# Minibinder mutations against an alphaproteobacterial DNA-binding response regulator

A loop histidine, flanked by aspartates on one side and a largely nonpolar stretch of helix on the other, marks this site on a DNA-binding response regulator from Alphaproteobacteria. The binder was a 65-residue helical miniprotein. All structures and binding outcomes here were computed, and none was measured.

Target sequence: MRGLICDDHPLMREALAGAMRDRWPEVALDEAGDYPSAWALAETARPDFLLVDLSMPGAEPVAGIEGLRTRAPDAPMLVVTGIQDEAVLAAVRACGVAGVYSKNAEAELLMEAIGARVPGLKACEAARLPPRQREVLGLLAEGLTNKEIARRLGISPATVKVHVARLSDWLGAVNRTDAVARAQKARII

Starting binder: SYKEPIKNLIRLYRLMKKMDLKEPIPKDLAFAVALLYAKYKRDGYLTDREIRLFERTYKEWRRSQ

Predicted complex (target, then binder):
């Protein structure tokens, strides 16, 4: 899986790349500091997703985003911006972006949003789970009860309950039905 | 090898979190510090490039105060 990070601030670009590699180590990341470079990489690297700062040299924000959309028509694009002009933000949303996020927001919320909006990144996170947690995740996705999981793995139902609770938190689930649905999605790609 | 910049990163993050930071901080720096701190806490290290870029940006901000 390939991502393209577009931000003209070197520390911000490096911090985003570092945070993404930490959370999704299987992702290859290209970086651009201006719109002409971002446009070129959108064509040549064919990214599976884009993270874009609106305020980059080489184009006005709306024209910059339109240029990226034209060159990467199917890739989810997430915009991270300090711009507060609602007319600009509305025009950017109309370009078909997957989301617009404020640089005033919590940085961890951006990481959660990326994981939720880019297909396959949750599967990369699943590969980092301890082996026992991955086994429980797979059986949860099949819809097995804690007793059935315990029987299959040869461990106590109380131990399974602990694993399922941890996986439910990791999945962001609000109840068991939601946890099963999210576990099934985490096995995509 | 980079003990001083890492100590400054941790201190700045903690001041930001407690809302004890008296000086205005650029939003890009604040956002990057949160990302770098989370990575450092999880992995126990940052790359040379991350550290050097943080140190440069941090020193520029300090001089502007």
């Amino acid at each position: 899986m390939r991502g393209l990070i577009c931000d003209d601030h070197p520390l911000m670009r490096e911090a985003l790349a570092g945070a993404m590699r930490d959370r999704w180590p299987e992702v290859a990341l290209d970086e651009a500091g201006d719109y002409p470079s971002a446009w070129a990489l959108a064509e040549t690297a064919r990214p599976d997703f884009l993270l874009v700062d609106l305020s980059m040299p080489g184009a006005e924000p709306v024209a910059g985003i339109e240029g990226l959309r034209t060159r990467a028509p199917d890739a989810p694009m997430l915009v991270v911006t300090g711009i507060q002009d609602e007319a600009v933000l509305a025009a950017v949303r109309a370009c078909g972006v997957a989301g617009v996020y404020s640089k005033n927001a919590e940085a961890e919320l951006l990481m959660e949003a990326i994981g939720a909006r880019v297909p396959g990144l949750k599967a990369c996170e699943a590969a980092r789970l301890p082996p026992r947690q991955r086994e429980v995740l797979g059986l949860l996705a099949e819809g097995l009860t804690n007793k059935e999981i315990a029987r299959r793995l040869g461990i106590s139902p109380a131990t399974v309950k602990v694993h399922v609770a941890r996986l439910s938190d990791w999945l962001g689930a609000v109840n068991r039905t939601d946890a099963v649905a999210r576990a099934q999605k985490a096995r995509i790609i | 090898s980079y003990k001083e910049p890492i100590k400054n990163l941790i201190r700045l993050y903690r001041l930001m979190k407690k809302m004890d930071l008296k000086e205005p901080i650029p939003k890009d720096l604040a956002f990057a510090v949160a990302l770098l701190y989370a990575k450092y806490k999880r992995d126990g290290y940052l790359t040379d490039r991350e550290i050097r870029l943080f140190e440069r940006t941090y020193k520029e901000w300090r001089r502007s105060q």

The binder's second and third helices initially faced the target. Mutated positions always belong to the binder, and each mutant was built on and compared with the best design so far.

## 1. L35A+R49I

In the second helix, L35 lay against target A15, L16 and A107, while R49 in the third paired with target E14. Predicted affinity was far lower, and the model could not place the binder reliably. Losing nonpolar bulk, the salt bridge or both may have been responsible.

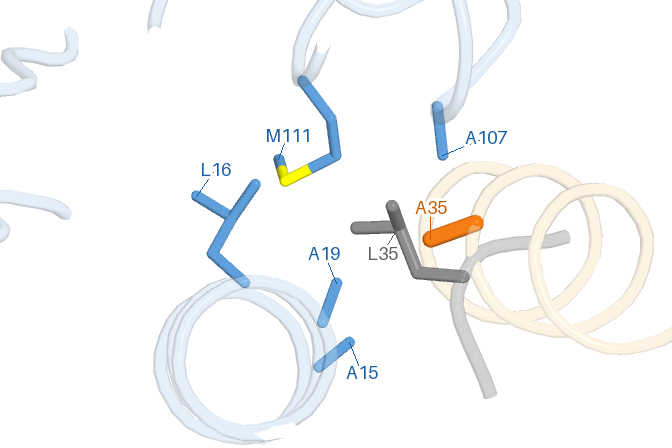
L35A beside target A15, L16 and A107, with the old side chain gray, the new one orange and target residues blue. In every panel, a dashed line is a polar contact in that particular model; the text follows the consensus of the predictions, so the two can differ.

## 2. L29N

L29, in the second helix, only grazed target L11. The mutant scored far below the starting design and had no dependable binding mode. So small a contact hardly explains this; the leucine may have supported the binder's own fold.

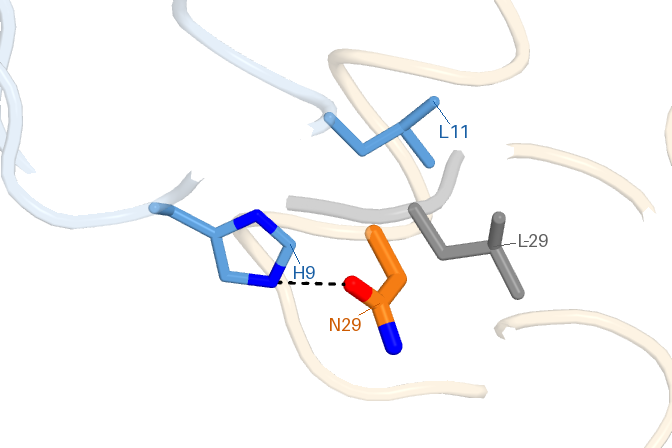
L29N with target H9 and L11.

## 3. K17R+F31M

K17 in the first helix had no lasting target contact, whereas F31 in the second nestled among target M12, K103, A107 and L110. The modelled interaction got stronger, and both mutations were kept. M31 touched the same residues, and R17 remained free. Flexible methionine may have fitted this pocket better, but neither mutation was tested alone.

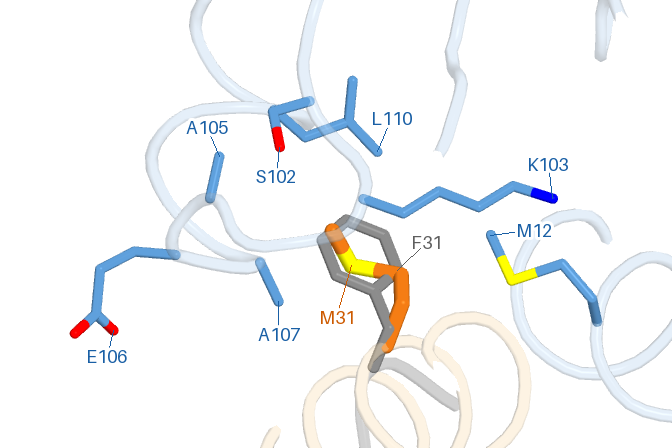
F31M among target M12, K103, A107 and L110.

## 4. A38N

A38, in the second helix, made no consistent contact with the target. The mutant was much less likely to bind, by the model, and its placement was uncertain. The contacts offered no explanation, though asparagine is larger than alanine and suits helices less well.

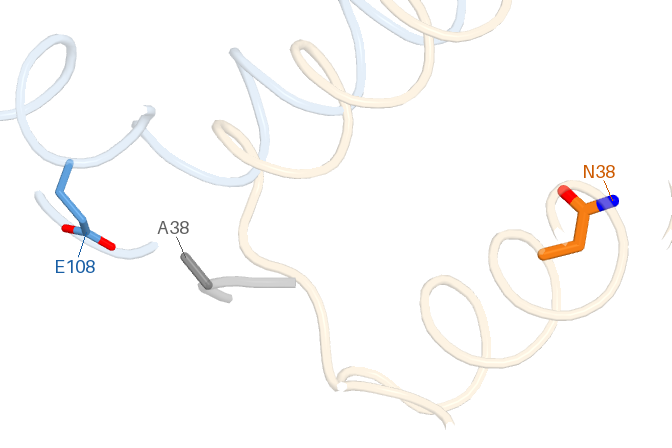
A38N with target E108.

## 5. M31E

M31 occupied the pocket between target M12, K103, A107 and L110. With glutamate there, predicted affinity fell steeply and no trustworthy complex emerged. Burying a charge among mostly nonpolar groups was probably too costly, even beside K103.

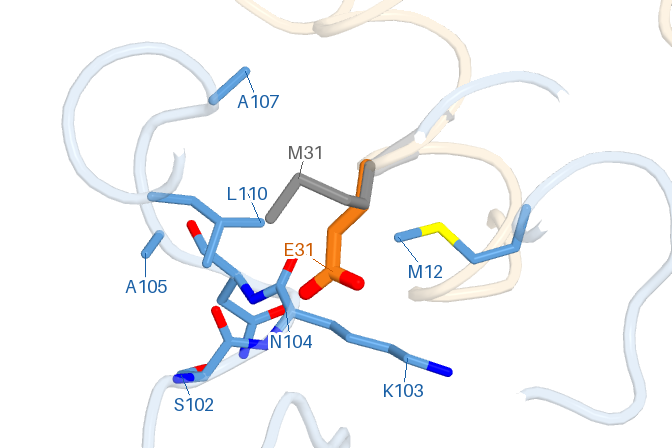
M31E among target M12, K103, A107 and L110.

## 6. D28S

D28, in the second helix, hydrogen-bonded to target H9 and formed a salt bridge with K103, but also sat near the target's negative D7. The mutant scored level with the best design so far and was not kept. S28 hydrogen-bonded to both H9 and K103, perhaps offsetting the lost bridge while relieving repulsion.

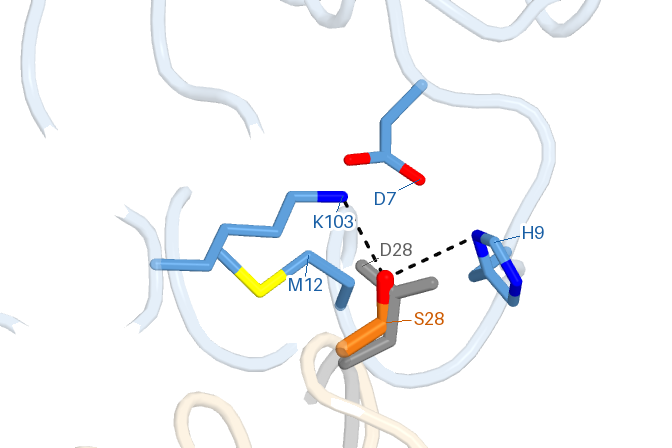
D28S with target D7, H9 and K103.

## 7. T57I

T57, in the third helix, rested on target L11. The mutant was predicted to bind far more tightly and became the best design so far. I57 also met L11, and replacing a hydroxyl with hydrocarbon plausibly suited that leucine.

The binder also shifted. Its R17 paired with target E106, D28 reached M12, and R42 neared the like-charged R23. Packing of binder A32, L36 and R49 against target L11, A15 and E14, respectively, was lost.

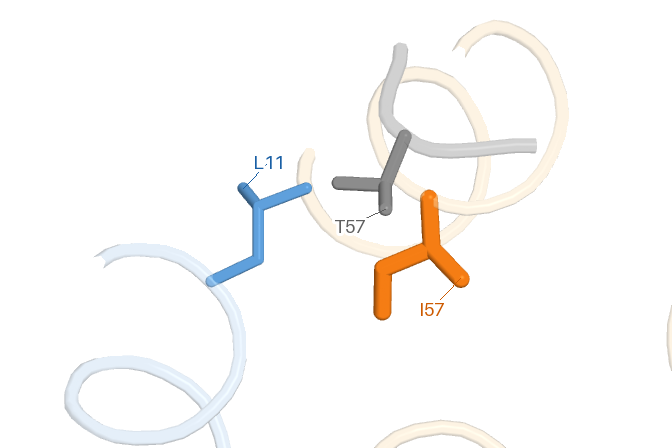
T57I with target L11.

## 8. L29M+E60Q

L29 brushed target H9 and L11, and E60 in the third helix hydrogen-bonded to H9 and leaned on L11. The modelled interaction got much weaker, with no reliable arrangement of the chains. Both replacements were conservative, but leucine's shape or glutamate's charge may have been needed.

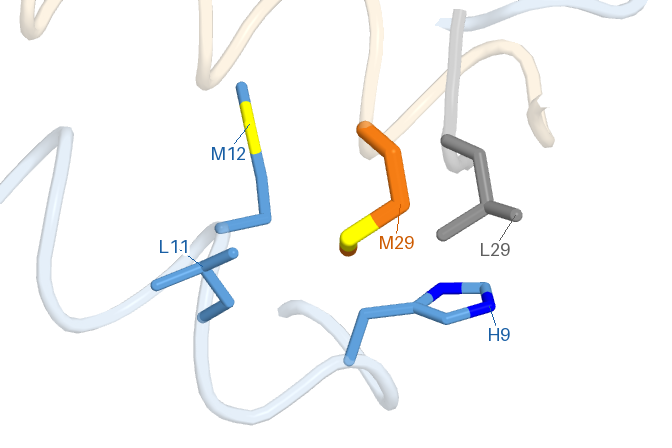
L29M with target H9, L11 and M12.

## 9. M31Y+D43Y

M31 filled the pocket beside target M12. D43, in the second helix, bridged to target R128 while lying near the acidic D22. Predicted affinity was lower, and the pair was dropped.

Y31 added contact with target V80, while Y43 lay against D22 and R134 and hydrogen-bonded to the D22 backbone. Binder L35 exchanged target M111 for M12. The new contacts may not have repaid a buried hydroxyl or the lost salt bridge.

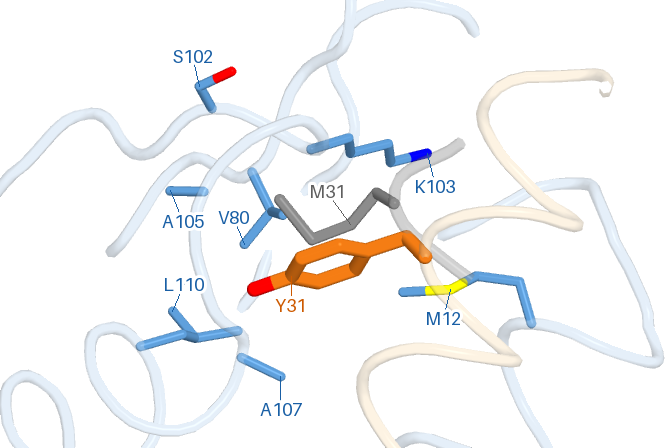
M31Y among target M12, V80, K103, A107 and L110.

## 10. L29S

L29 lay at the fringe of target H9 and L11. Serine left the binder far less likely to bind, by the model, and without a settled position. As with asparagine, a polar replacement may have disturbed the helix packing that presented neighbouring residues to the target.

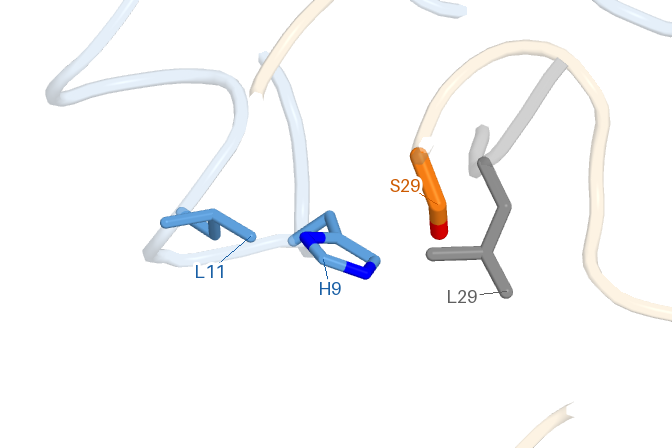
L29S with target H9 and L11.

## 11. D28Q+E60K

D28 touched target H9 and M12 and paired with K103; E60 met H9 and L11. This mutant was predicted to bind much more weakly. Q28 retained only H9, K60 only L11, and binder R17 lost its bridge to target E106. Since S28 had been tolerated, the charge reversal at 60 was a reasonable suspect, although glutamine also failed to hold K103.

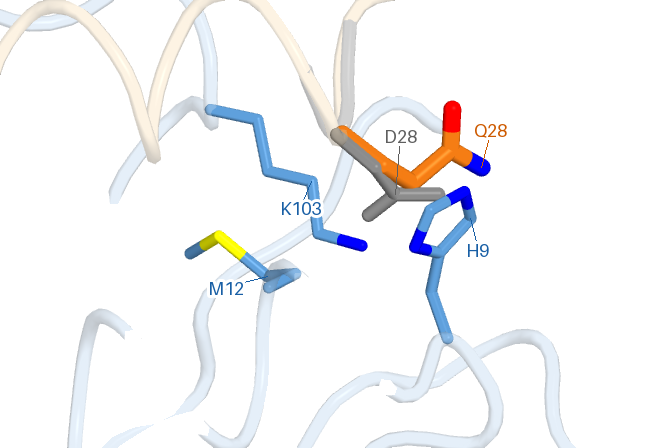
D28Q with target H9, M12 and K103.

## 12. A32N+D43T

A32, in the second helix, lightly touched target L11, M12 and A15, and D43 paired with target R128. The mutant scored far below the best design so far, and its docking was uncertain. Asparagine may have crowded a nonpolar surface, or threonine may have cost a useful charge pair.

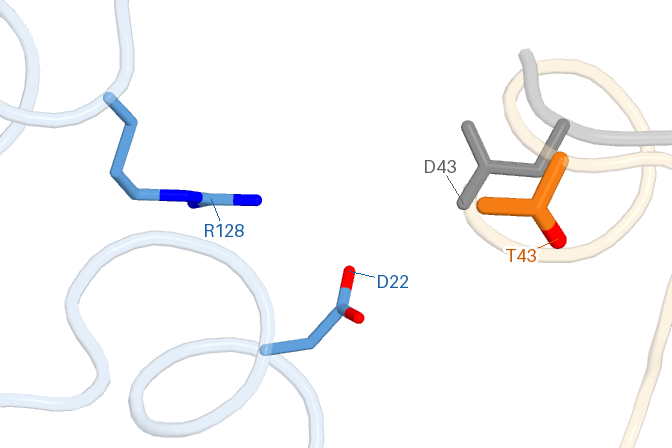
D43T with target D22 and R128.

## 13. R17E+R42L

R17 paired with target E106. R42, in the second helix, paired with target D22 but lay near the positive R23 and R128. Predicted affinity was essentially unchanged, and neither mutation was kept. E17 made no lasting contact, L42 rested on R128, and binder D43 gained a bridge to target R134. That bridge and reduced repulsion may have balanced the losses.

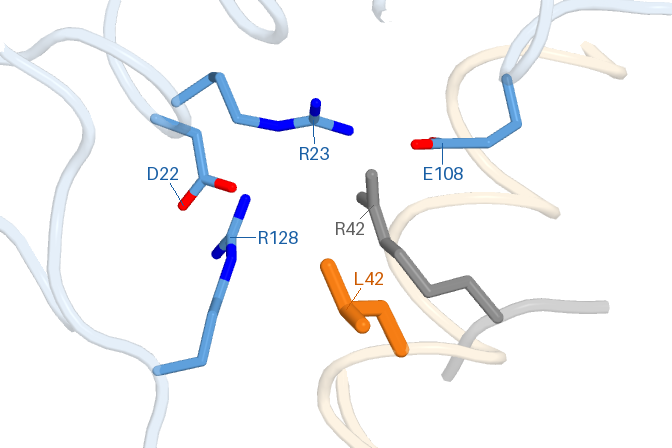
R42L with target D22, R23 and R128.

## 14. D43N+R56E

D43 bridged to target R128, while R56 in the third helix lay on target L11 and paired with E14. The modelled interaction got weaker, so the pair was discarded. N43 hydrogen-bonded to target D22, E56 kept only the L11 contact, and binder R49 took up the bridge to E14. Giving up the original charge pairs probably outweighed these adjustments.

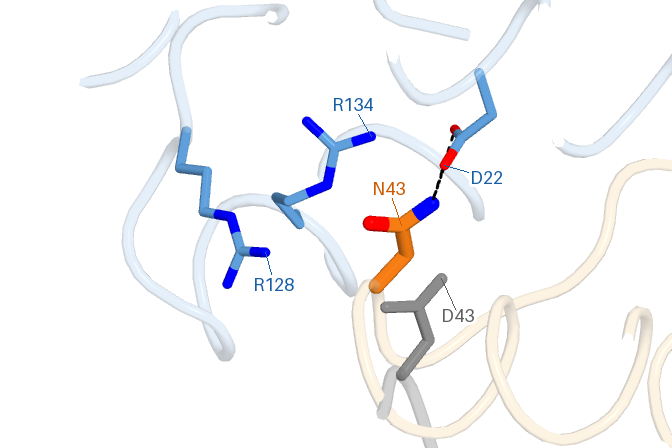
D43N with target D22, R128 and R134.

## 15. M31Q+R42M

M31 sat in its mostly nonpolar pocket, and R42 paired with target D22. The mutant was predicted to bind far more weakly, with no credible pose. Leucine at 42 had been tolerated alongside R17E, whereas glutamate at 31 had not, making the polar Q31 the likelier cause.

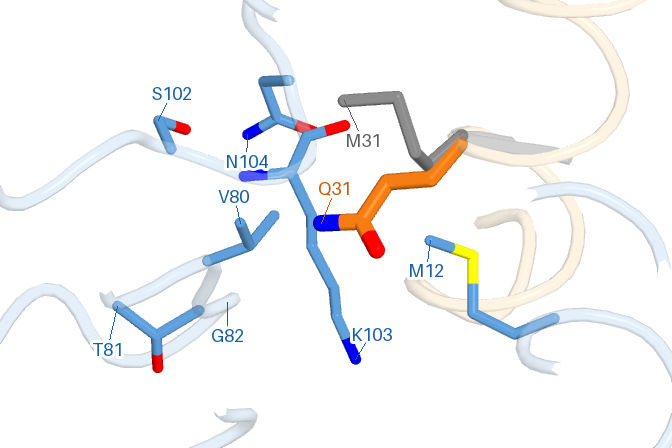
M31Q near target M12, V80 and K103.

## 16. P5E+I25S

Neither P5 in the first helix nor I25 at the start of the second touched the target consistently. Predicted affinity was higher, and both mutations were carried forward. S25 hydrogen-bonded to target H9, E5 stayed clear of the target, and binder R17 lost its bridge to E106. The new bond may have helped, as may removing a helical proline; their effects were not separated.

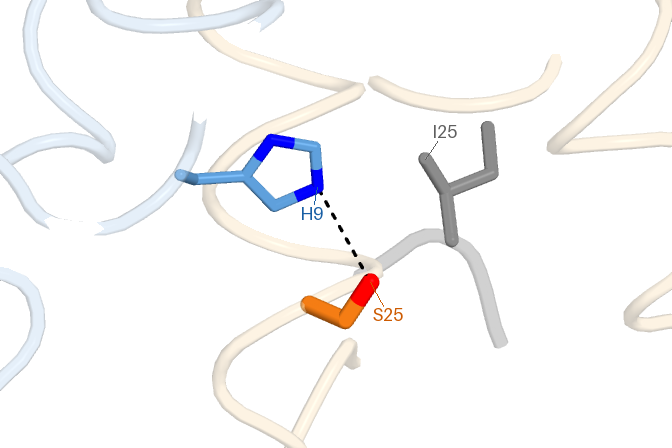
I25S with target H9.

## 17. E60N

E60 hydrogen-bonded to target H9 and lay against L11. The mutant scored far below the best design so far and could not be placed with confidence. Shorter, neutral asparagine probably could not reproduce those contacts. Glutamine and lysine had also fared badly in double mutants, suggesting that the carboxylate mattered as well as length.

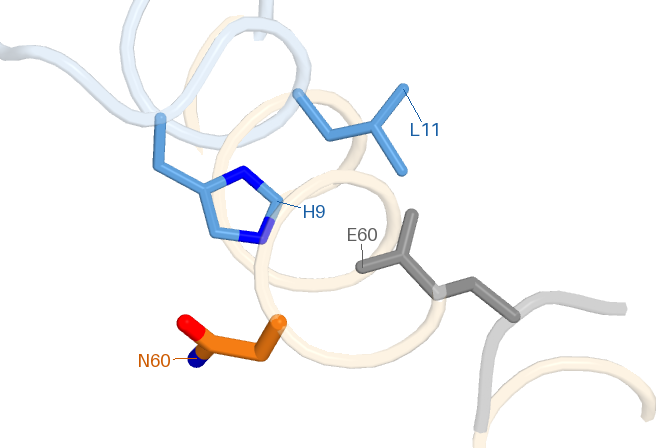
E60N with target H9 and L11.

## What the target wants from a binder

The best design overall came from mutant 16 and carried P5E+K17R+I25S+F31M+T57I. It was predicted to bind far more tightly than the starting design, with a confidently modelled interface.

Final binder: SYKEEIKNLIRLYRLMRKMDLKEPSPKDLAMAVALLYAKYKRDGYLTDREIRLFERIYKEWRRSQ

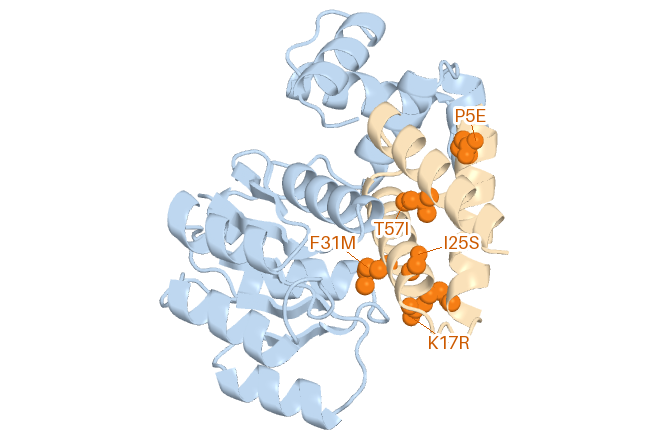
The final complex, with the target pale blue, the binder pale orange and side chains that differ from the start as orange spheres.

The predictions favored a nonpolar centre: isoleucine at binder position 57 against target L11, methionine at 31 against M12, K103 and A107, and probably leucine at 35 against A15, L16, A107 and M111. Around target H9, they favored glutamate at 60 and possibly serine at 25. Position 28 accepted aspartate or serine, both able to engage target K103.

At the rim, binder R56 and D43 supplied opposite charges to target E14 and R128 or R134, though they were only changed in double mutants. The arginines at 17 and 42 appeared more replaceable. The predictions argued against polar or charged side chains at 31, removing the acid at 60, and polar replacements for L29, A38 and possibly A32, even though those last positions touched the target little or not at all.